Substitutions in an antibody Fv against a G2P C-terminal domain-containing protein

The target is the replication-associated protein G2P C-terminal domain-containing protein from Pseudomonadaceae.

Target sequence: MTCRELIETLLSRQIVSSQLSAYSTAIYYQLWREGCVFDSSDRSVQTHRARLRKLGFDIVKPYVAE

Starting Fv, with heavy (H:) and light (L:) chains each numbered sequentially: VH: QVQLQQSGPRLVRPSQTLSLTCAISGDSVDNQYALWSWIRQSPSRGLEWLGRTYFYLGWRNDYAVSVKSRITVNPDTSRNQFTLQLNSVTPEDTALYYCARSLILHLELDIWGQGTLVTVSS VL: QSALTQPASVSGSPGQSITISCTGTSSDIGGGYDVSWYQQHPDKAPKVLLYEDSKRASGVSSRFSGSKSGNTASLTISGLQAEDQADYHCSSLGTNNAYVFGGGTKLTVL

This is the structural model for those sequences.
């Protein structure tokens, strides 16, 4: 899933209500795909994790490319 | 280290356009993890966020409702700077103007310029 | 216009703890939007101290702590030092990720 498709899906499914909120979550997704490891106890990480889990992604687990 | 360098003091007459420049060193204006804002400070109103520009899947702008009809914030990638343009100024626009960076993950304003004093008077 | 209410001034003695309040409404602090705090010495630009209610910015002393409950955020400075004498501004995000600021609090160290 591209970041553009992710942003469009987050907005159309009303998971976020603003363009900038969608961008912020897309950056977490992008960093995760690039191999960044997130602290699962961080409140911001938990927020973006919850949004992305609605799309089938769990950013506190290692990214596995298909 | 990131630094923001602003132009010097401005005297502007009512009804004219205020133009300010903020030069960036140690970062890029098209950094997708950064947003570039203008904030002003006056004794009567304190700190007031005016607007921003940022690059994520294209250039974007957000402006405060109070100035939306008069403000433009533009990036300049070739000079690595961004500008404020505020049209039709009045004495109520007299303030100390700051440029600042915010980081996209939490939107905190983490780097500020030194400020530019703007006086609007006849 | 200022949407957040701060006391105009507070004072404390070296070594004491002080707390600065920042009160908003349901459209900002009370709506769960993130609060940041900025320190401003005379003739200097603001410097971020805290973001996301209580997270310290890089290089900020653990003497600075933050909390939020209901419509009110608080900045606490423990072990007060002369260099803490400055203006303190709170901010909240609001709708459309705009910033609203408090009116500022002048801290005097006696």
């Amino acid at each position: 899933m591209t970041c553009r498709e992710l942003i469009e899906t987050l907005l159309s499914r009303q998971i976020v209500s603003s363009q900038l909120s969608a961008y912020s979550t897309a950056i977490y997704y992008q960093l995760w795909r690039e191999g960044c490891v997130f602290d699962s106890s961080d409140r911001s990480v938990q927020t973006h994790r919850a949004r992305l889990r609605k799309l089938g992604f769990d950013i506190v687990k290692p990214y596995v490319a298909e | 280290q990131v630094q923001l360098q602003q132009s010097g003091p401005r005297l502007v007459r009512p009804s004219q356009t205020l133009s300010l420049t903020c030069a960036i060193s140690g970062d890029s204006v098209d950094n997708q993890y950064a947003l570039w804002s203008w904030i002003r400070q006056s004794p009567s109103r304190g700190l007031e966020w005016l607007g921003r520009t940022y690059f994520y899947l294209g250039w974007r702008n957000d402006y405060a409702v109070s100035v939306k009809s008069r403000i433009t914030v533009n990036p300049d990638t070739s000079r690595n700077q961004f500008t404020l343009q505020l049209n039709s100024v009045t004495p109520e626009d007299t303030a100390l103007y700051y440029c600042a960076r915010s980081l996209i993950l939490h939107l905190e304003l983490d780097i500020w310029g030194q400020g530019t004093l703007v006086t609007v008077s006849s | 216009q200022s949407a957040l209410t701060q006391p105009a001034s507070v004072s404390g003695s070296p070594g004491q703890s002080i707390t600065i309040s920042c009160t908003g409404t349901s459209s900002d602090i009370g709506g769960g939007y993130d609060v940041s705090w900025y320190q401003q010495h005379p003739d200097k630009a603001p410097k971020v101290l805290l973001y996301e209610d209580s997270k310290r910015a890089s290089g900020v002393s653990s003497r600075f702590s933050g909390s939020k409950s209901g419509n009110t955020a608080s900045l606490t400075i423990s072990g007060l030092q002369a260099e803490d004498q400055a203006d303190y501004h709170c901010s909240s995000l609001g709708t459309n990720n705009a910033y609203v600021f408090g009116g500022g609090t002048k801290l005097t160290v006696l």

All complexes described here are computed models, and the binding outcomes are predicted from them, not measured.

The first mutant is H:Y33K/H:L107V. In the starting design, H:Y33 in CDR-H1 lies against target I27 and L31, and H:L107 in CDR-H3 against target L20 (target residues carry no prefix). Predicted affinity is far lower, and the start remains the running best. The mutant cannot be placed reliably on the target. A charge beside nonpolar side chains and a shortened leucine could each be responsible.

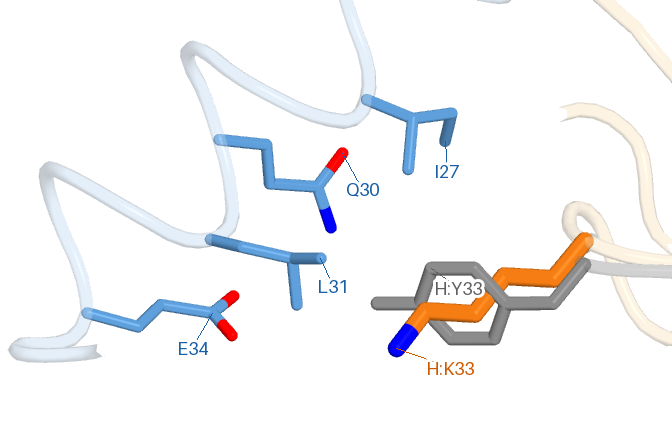
H:Y33K is overlaid on the earlier pose near target I27, Q30, L31 and E34, with the old side chain gray, the new one orange and target residues blue. Each close-up shows one of several predicted models, with close polar atoms joined by dashes; the description keeps to bonds found in a majority of the models.

L:D34Q/L:E52W replaces two acidic residues, in CDR-L1 and CDR-L2. Both form salt bridges with R43, and L:E52 also hydrogen-bonds to S44 while lying near the like charge of D42. Predicted affinity decreases, so the pair is dropped. No dependable binding geometry emerges. Lost charge pairing with R43 is a plausible cause, as is the bulk of tryptophan.

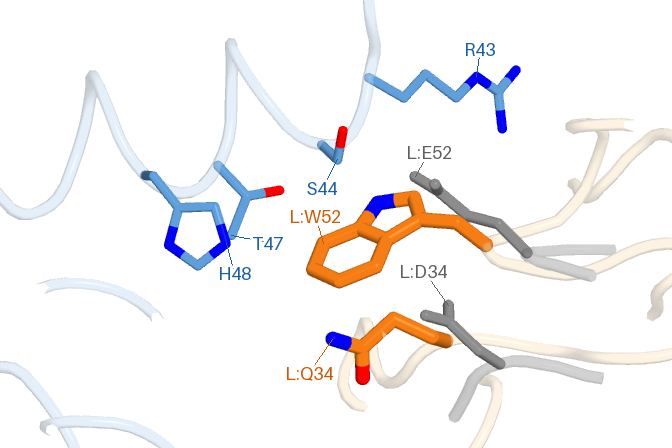
L:D34Q/L:E52W is shown with target R43, S44, T47 and H48.

H:Y56L changes a CDR-H2 tyrosine that rests against the helical residues I7, Y23, A26 and I27. The predicted effect is strongly negative, and the tyrosine stays. The modelled complex is too uncertain to give new contacts. Although leucine is hydrophobic, it probably cannot span the surface that the aromatic ring covers.

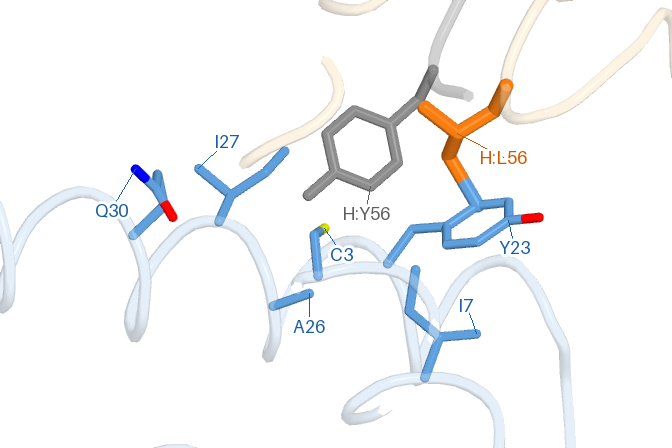
H:Y56L is shown among target I7, Y23, A26 and I27.

H:L107S alters only the CDR-H3 leucine that touches L20. Predicted affinity decreases sharply, and the running best is unchanged. With no reliable pose, the reason is an inference: a small polar serine would leave the nonpolar side chain of L20 poorly covered.

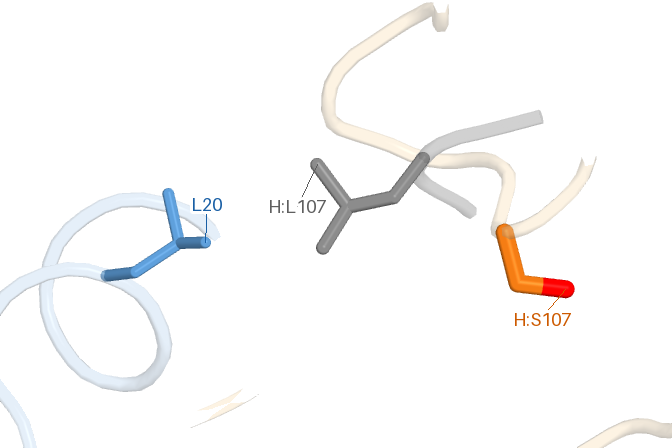
H:L107S is shown beside target L20.

H:A34S/L:E52D combines a change at a CDR-H1 alanine that has no steady target contact with a shortening of the glutamate that engages R43 and S44. Predicted affinity is much higher, and this mutant becomes the running best. L:D52 keeps the salt bridge and hydrogen bonds, and now nestles against S44. Elsewhere, H:L105 gains a backbone hydrogen bond to Y28 and loses contact with I27, while H:H106 loses its hydrogen bond to S44. The shorter acid may fit this target loop better, or the serine may adjust CDR-H1; their contributions cannot be separated.

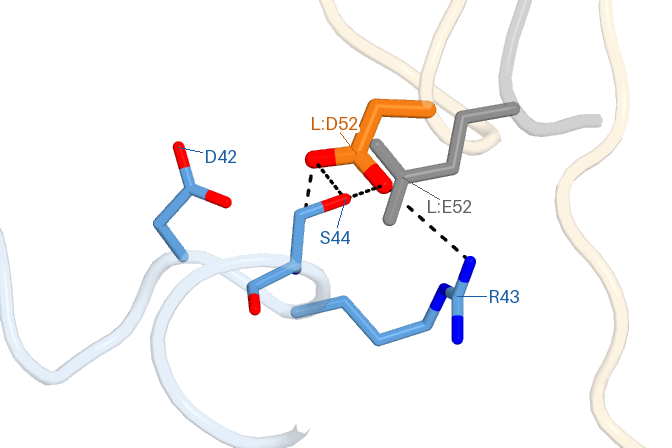
L:E52D is shown with target D42, R43 and S44.

On this new background comes H:H106R/L:D53E. The CDR-H3 histidine only grazes Y28, D42 and S44, whereas L:D53 in CDR-L2 forms a salt bridge with R43. The predicted effect is large and negative, and neither substitution is kept. L:E53 preserves the salt bridge, but H:R106 finds no steady partner. H:L107 loses L20, although H:I104 gains it and H:L105 regains I27. These shifts suggest that the arginine disturbs CDR-H3, though the longer acid may also contribute.

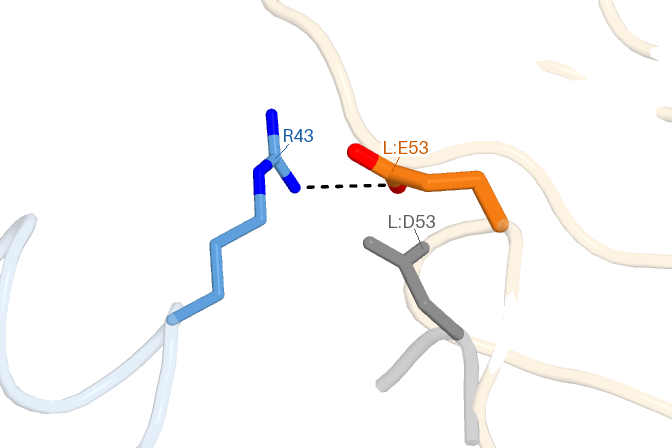
L:D53E is shown beside target R43.

H:L35Y/H:R52Y places tyrosines at a CDR-H1 position that contacts L20 and a CDR-H2 position that just brushes it. Predicted affinity is far lower, so the running best stands. The model settles on no trustworthy arrangement, perhaps because the two rings crowd the space around L20.

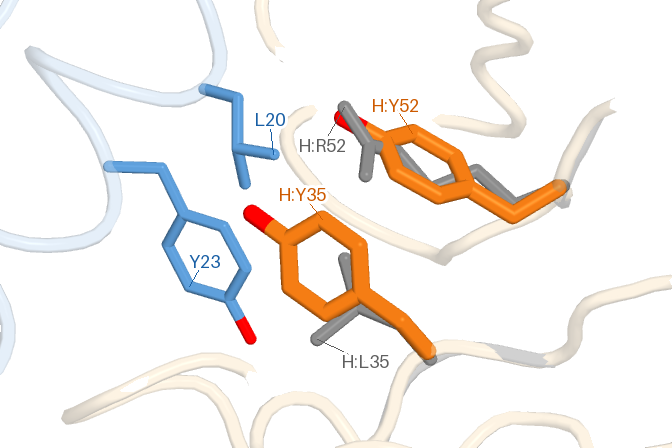
H:L35Y/H:R52Y is overlaid on the earlier pose beside target L20 and Y23.

L:G32D adds an acidic side chain to a CDR-L1 glycine that has a backbone hydrogen bond with R43. Predicted affinity is essentially unchanged, and the substitution is not carried forward. The backbone bond persists, and L:D34 gains a hydrogen bond to S44. The new carboxylate forms no salt bridge, possibly because R43 already has acidic partners.

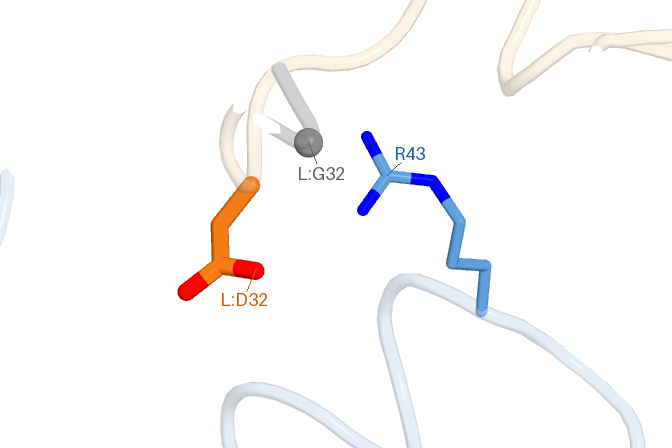
L:G32D is shown next to target R43.

H:L35K/L:D53I puts a charge in place of the leucine touching L20, and a hydrocarbon in place of an aspartate paired with R43. Predicted affinity decreases greatly, and the pair is discarded. The Fv adopts a different pose, in which H:K35 forms a salt bridge with E34 and L:I53 has no lasting contact. The new ion pair apparently does not make up for the loss of the original arrangement.

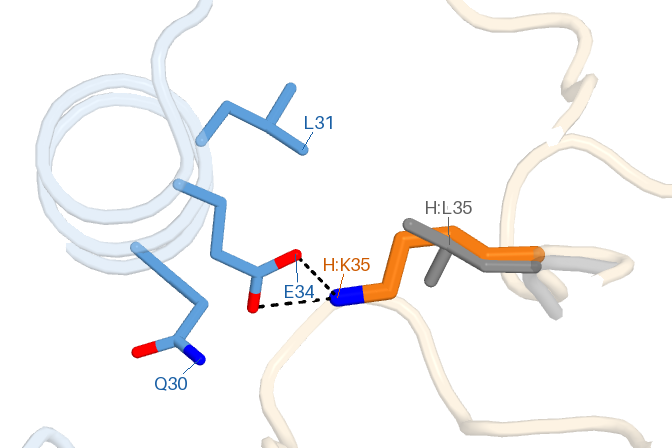
H:L35K is shown near target Q30, L31 and E34, with the earlier binder overlaid on the new pose.

H:Y33D/H:L105V changes two residues facing a target helix. In the running best, H:Y33 touches I27 and hydrogen-bonds to Q30, while H:L105 in CDR-H3 lies against Y28 and L31 and has a backbone hydrogen bond with Y28. The predicted effect is strongly negative, so both residues stay. The new contacts are uncertain, but either substitution would be expected to reduce nonpolar coverage of the helix.

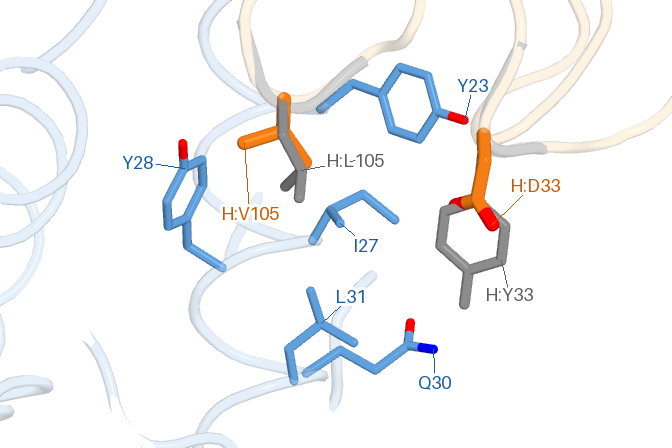
H:Y33D/H:L105V is overlaid on the earlier pose near target I27, Y28, Q30 and L31.

H:Y56V puts a small branched side chain where tyrosine now contacts I7, Y23 and I27. Predicted affinity is much lower, and the mutant is set aside. Like leucine, valine yields no well-defined complex, which again suggests that hydrophobicity without the reach of the ring is insufficient.

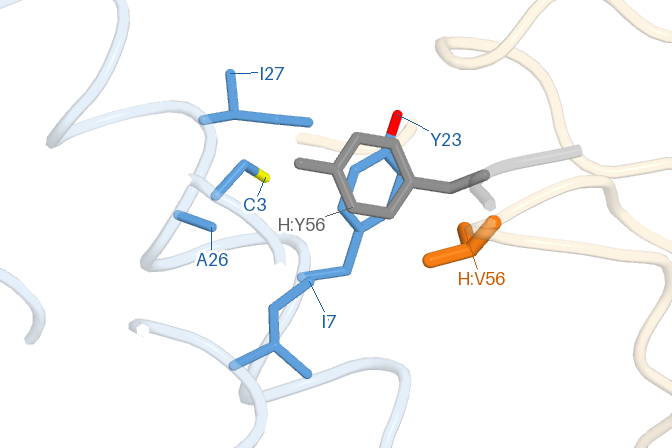
H:Y56V is shown with target I7, Y23, A26 and I27.

H:Y33S keeps a hydroxyl group but removes the ring of the tyrosine that meets I27 and Q30. Predicted affinity decreases steeply, leaving the running best in place. No pose can be assigned with confidence, but this single substitution shows that the position matters by itself. Serine is probably too short to cover I27 or reach Q30.

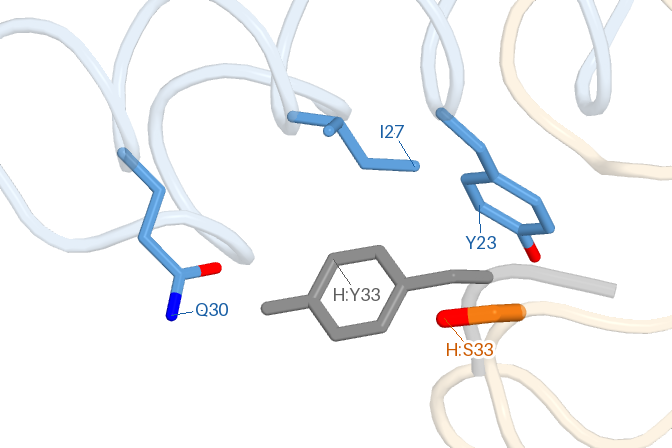
H:Y33S is shown with target Y23, I27 and Q30.

H:Y56E introduces an acid in place of the ring lying on I7, Y23 and I27. Predicted affinity is far lower, and tyrosine is retained. The binding geometry is unresolved. Glutamate lacks a broad flat face, as leucine and valine do, and its charge is likely to be costly on this largely nonpolar patch.

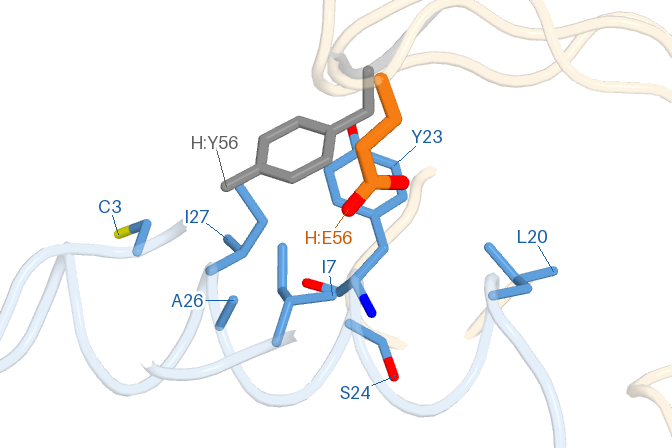
H:Y56E is overlaid on the earlier pose among target I7, Y23, A26 and I27.

L:G32S/L:N97D changes the glycine with the backbone bond to R43, together with a CDR-L3 asparagine that touches L20 and hydrogen-bonds to S21. Predicted affinity increases, and both substitutions join the running best. L:D97 stays against L20 and hydrogen-bonds to S18 instead, while L:S32 has no steady contact. L:D34 gains a hydrogen bond to S44, L:D52 loses its bond to the S44 backbone, and H:L35 leaves L20. The carboxylate may be a good acceptor for the S18 hydroxyl, but neither substitution is tested alone.

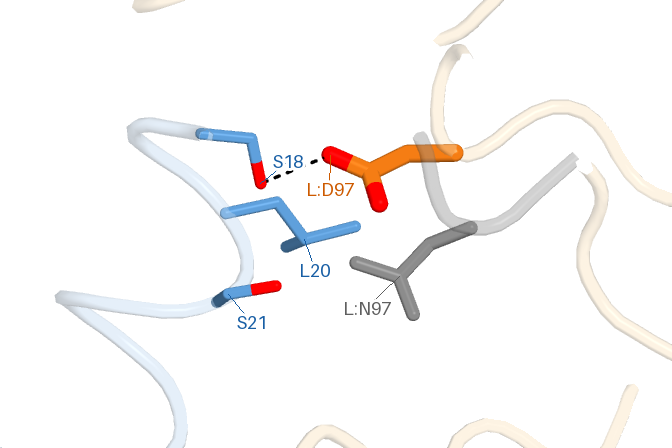
L:N97D is shown with target S18, L20 and S21.

H:R60S shortens a CDR-H2 arginine that contacts Y23 in the starting design but only skims Q19 in the running best. The predicted effect is positive, and the substitution is carried forward. Serine is just as marginal a partner for Q19, while nearby H:L57 gains contact with C3. Removing a long, little-used side chain may let the loop settle, although the contacts at position 60 do not themselves explain the gain.

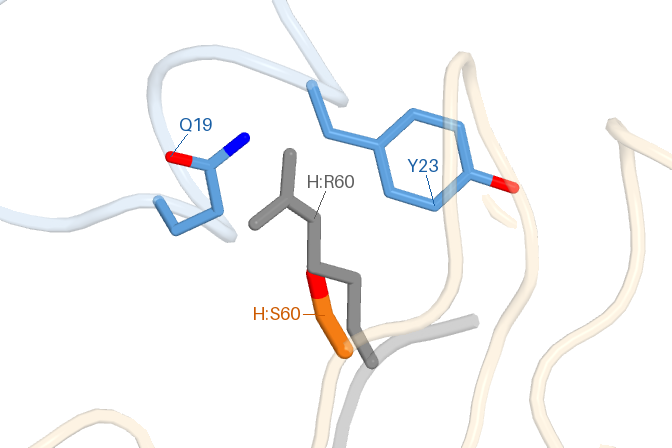
H:R60S is shown near target Q19 and Y23.

H:Y33G/L:D52Y removes the side chain that now contacts I27, L31 and Q30, and enlarges the aspartate that hydrogen-bonds to S44 near D42. Predicted affinity is much lower, and the running best is unchanged. H:G33 makes no steady contact, whereas L:Y52 lies against R43 and S44 and hydrogen-bonds to target H48. The heavy chain gains contacts with L20 and I27 but loses others with Y23 and I7. Given the result for H:Y33S, the missing ring could account for the decrease, so the effect of L:D52Y remains unclear.

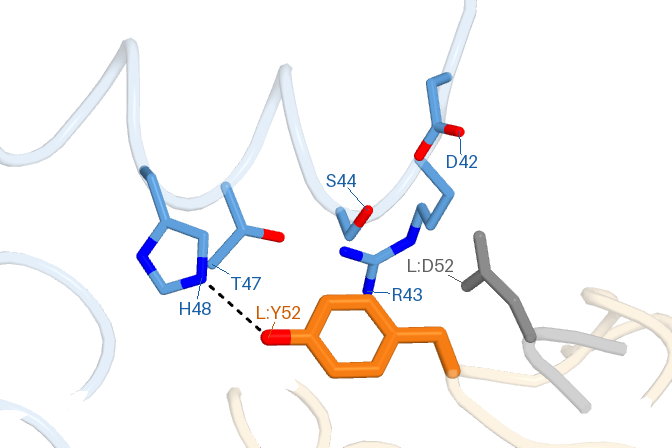
L:D52Y is shown with target D42, R43, S44 and H48.

The best design overall is H:A34S/H:R60S/L:G32S/L:E52D/L:N97D. Its predicted affinity is far higher than that of the start, and its interface is modelled with confidence.

Final sequence: VH: QVQLQQSGPRLVRPSQTLSLTCAISGDSVDNQYSLWSWIRQSPSRGLEWLGRTYFYLGWSNDYAVSVKSRITVNPDTSRNQFTLQLNSVTPEDTALYYCARSLILHLELDIWGQGTLVTVSS VL: QSALTQPASVSGSPGQSITISCTGTSSDIGGSYDVSWYQQHPDKAPKVLLYDDSKRASGVSSRFSGSKSGNTASLTISGLQAEDQADYHCSSLGTNDAYVFGGGTKLTVL

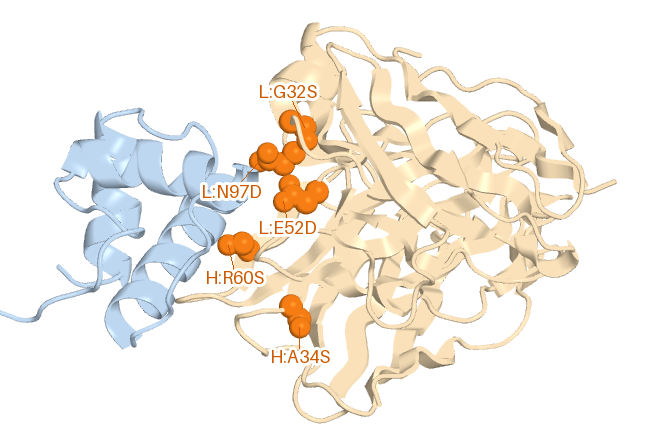
The final complex is shown with the target pale blue, the binder pale orange and the side chains that differ from the start as orange spheres.

The predictions favor a binder that covers the target's helical surface with aromatic and aliphatic side chains. Single substitutions give the clearest support for tyrosine at H:33 and H:56, where the rings cover I27 and its neighbors and both residues hydrogen-bond to Q30, and for leucine at H:107 against L20. H:L35, H:Y54, H:L57, H:I104 and H:L105 complete this surface in the model, and at its edge serine is preferred to arginine at H:60.

At the target's loops, the favored design uses mainly short acids: L:D34 and L:D53 pair with R43, L:D52 hydrogen-bonds to S44, and L:D97 to S18, while L:K55 supplies a positive partner for D42. The evidence for these acids is less direct, because it comes from paired substitutions. The predictions argue against shrinking or charging the nonpolar anchors, crowding L20 and removing the acidic partners of R43, even when a mutant offers a new salt bridge or hydrogen bond in return.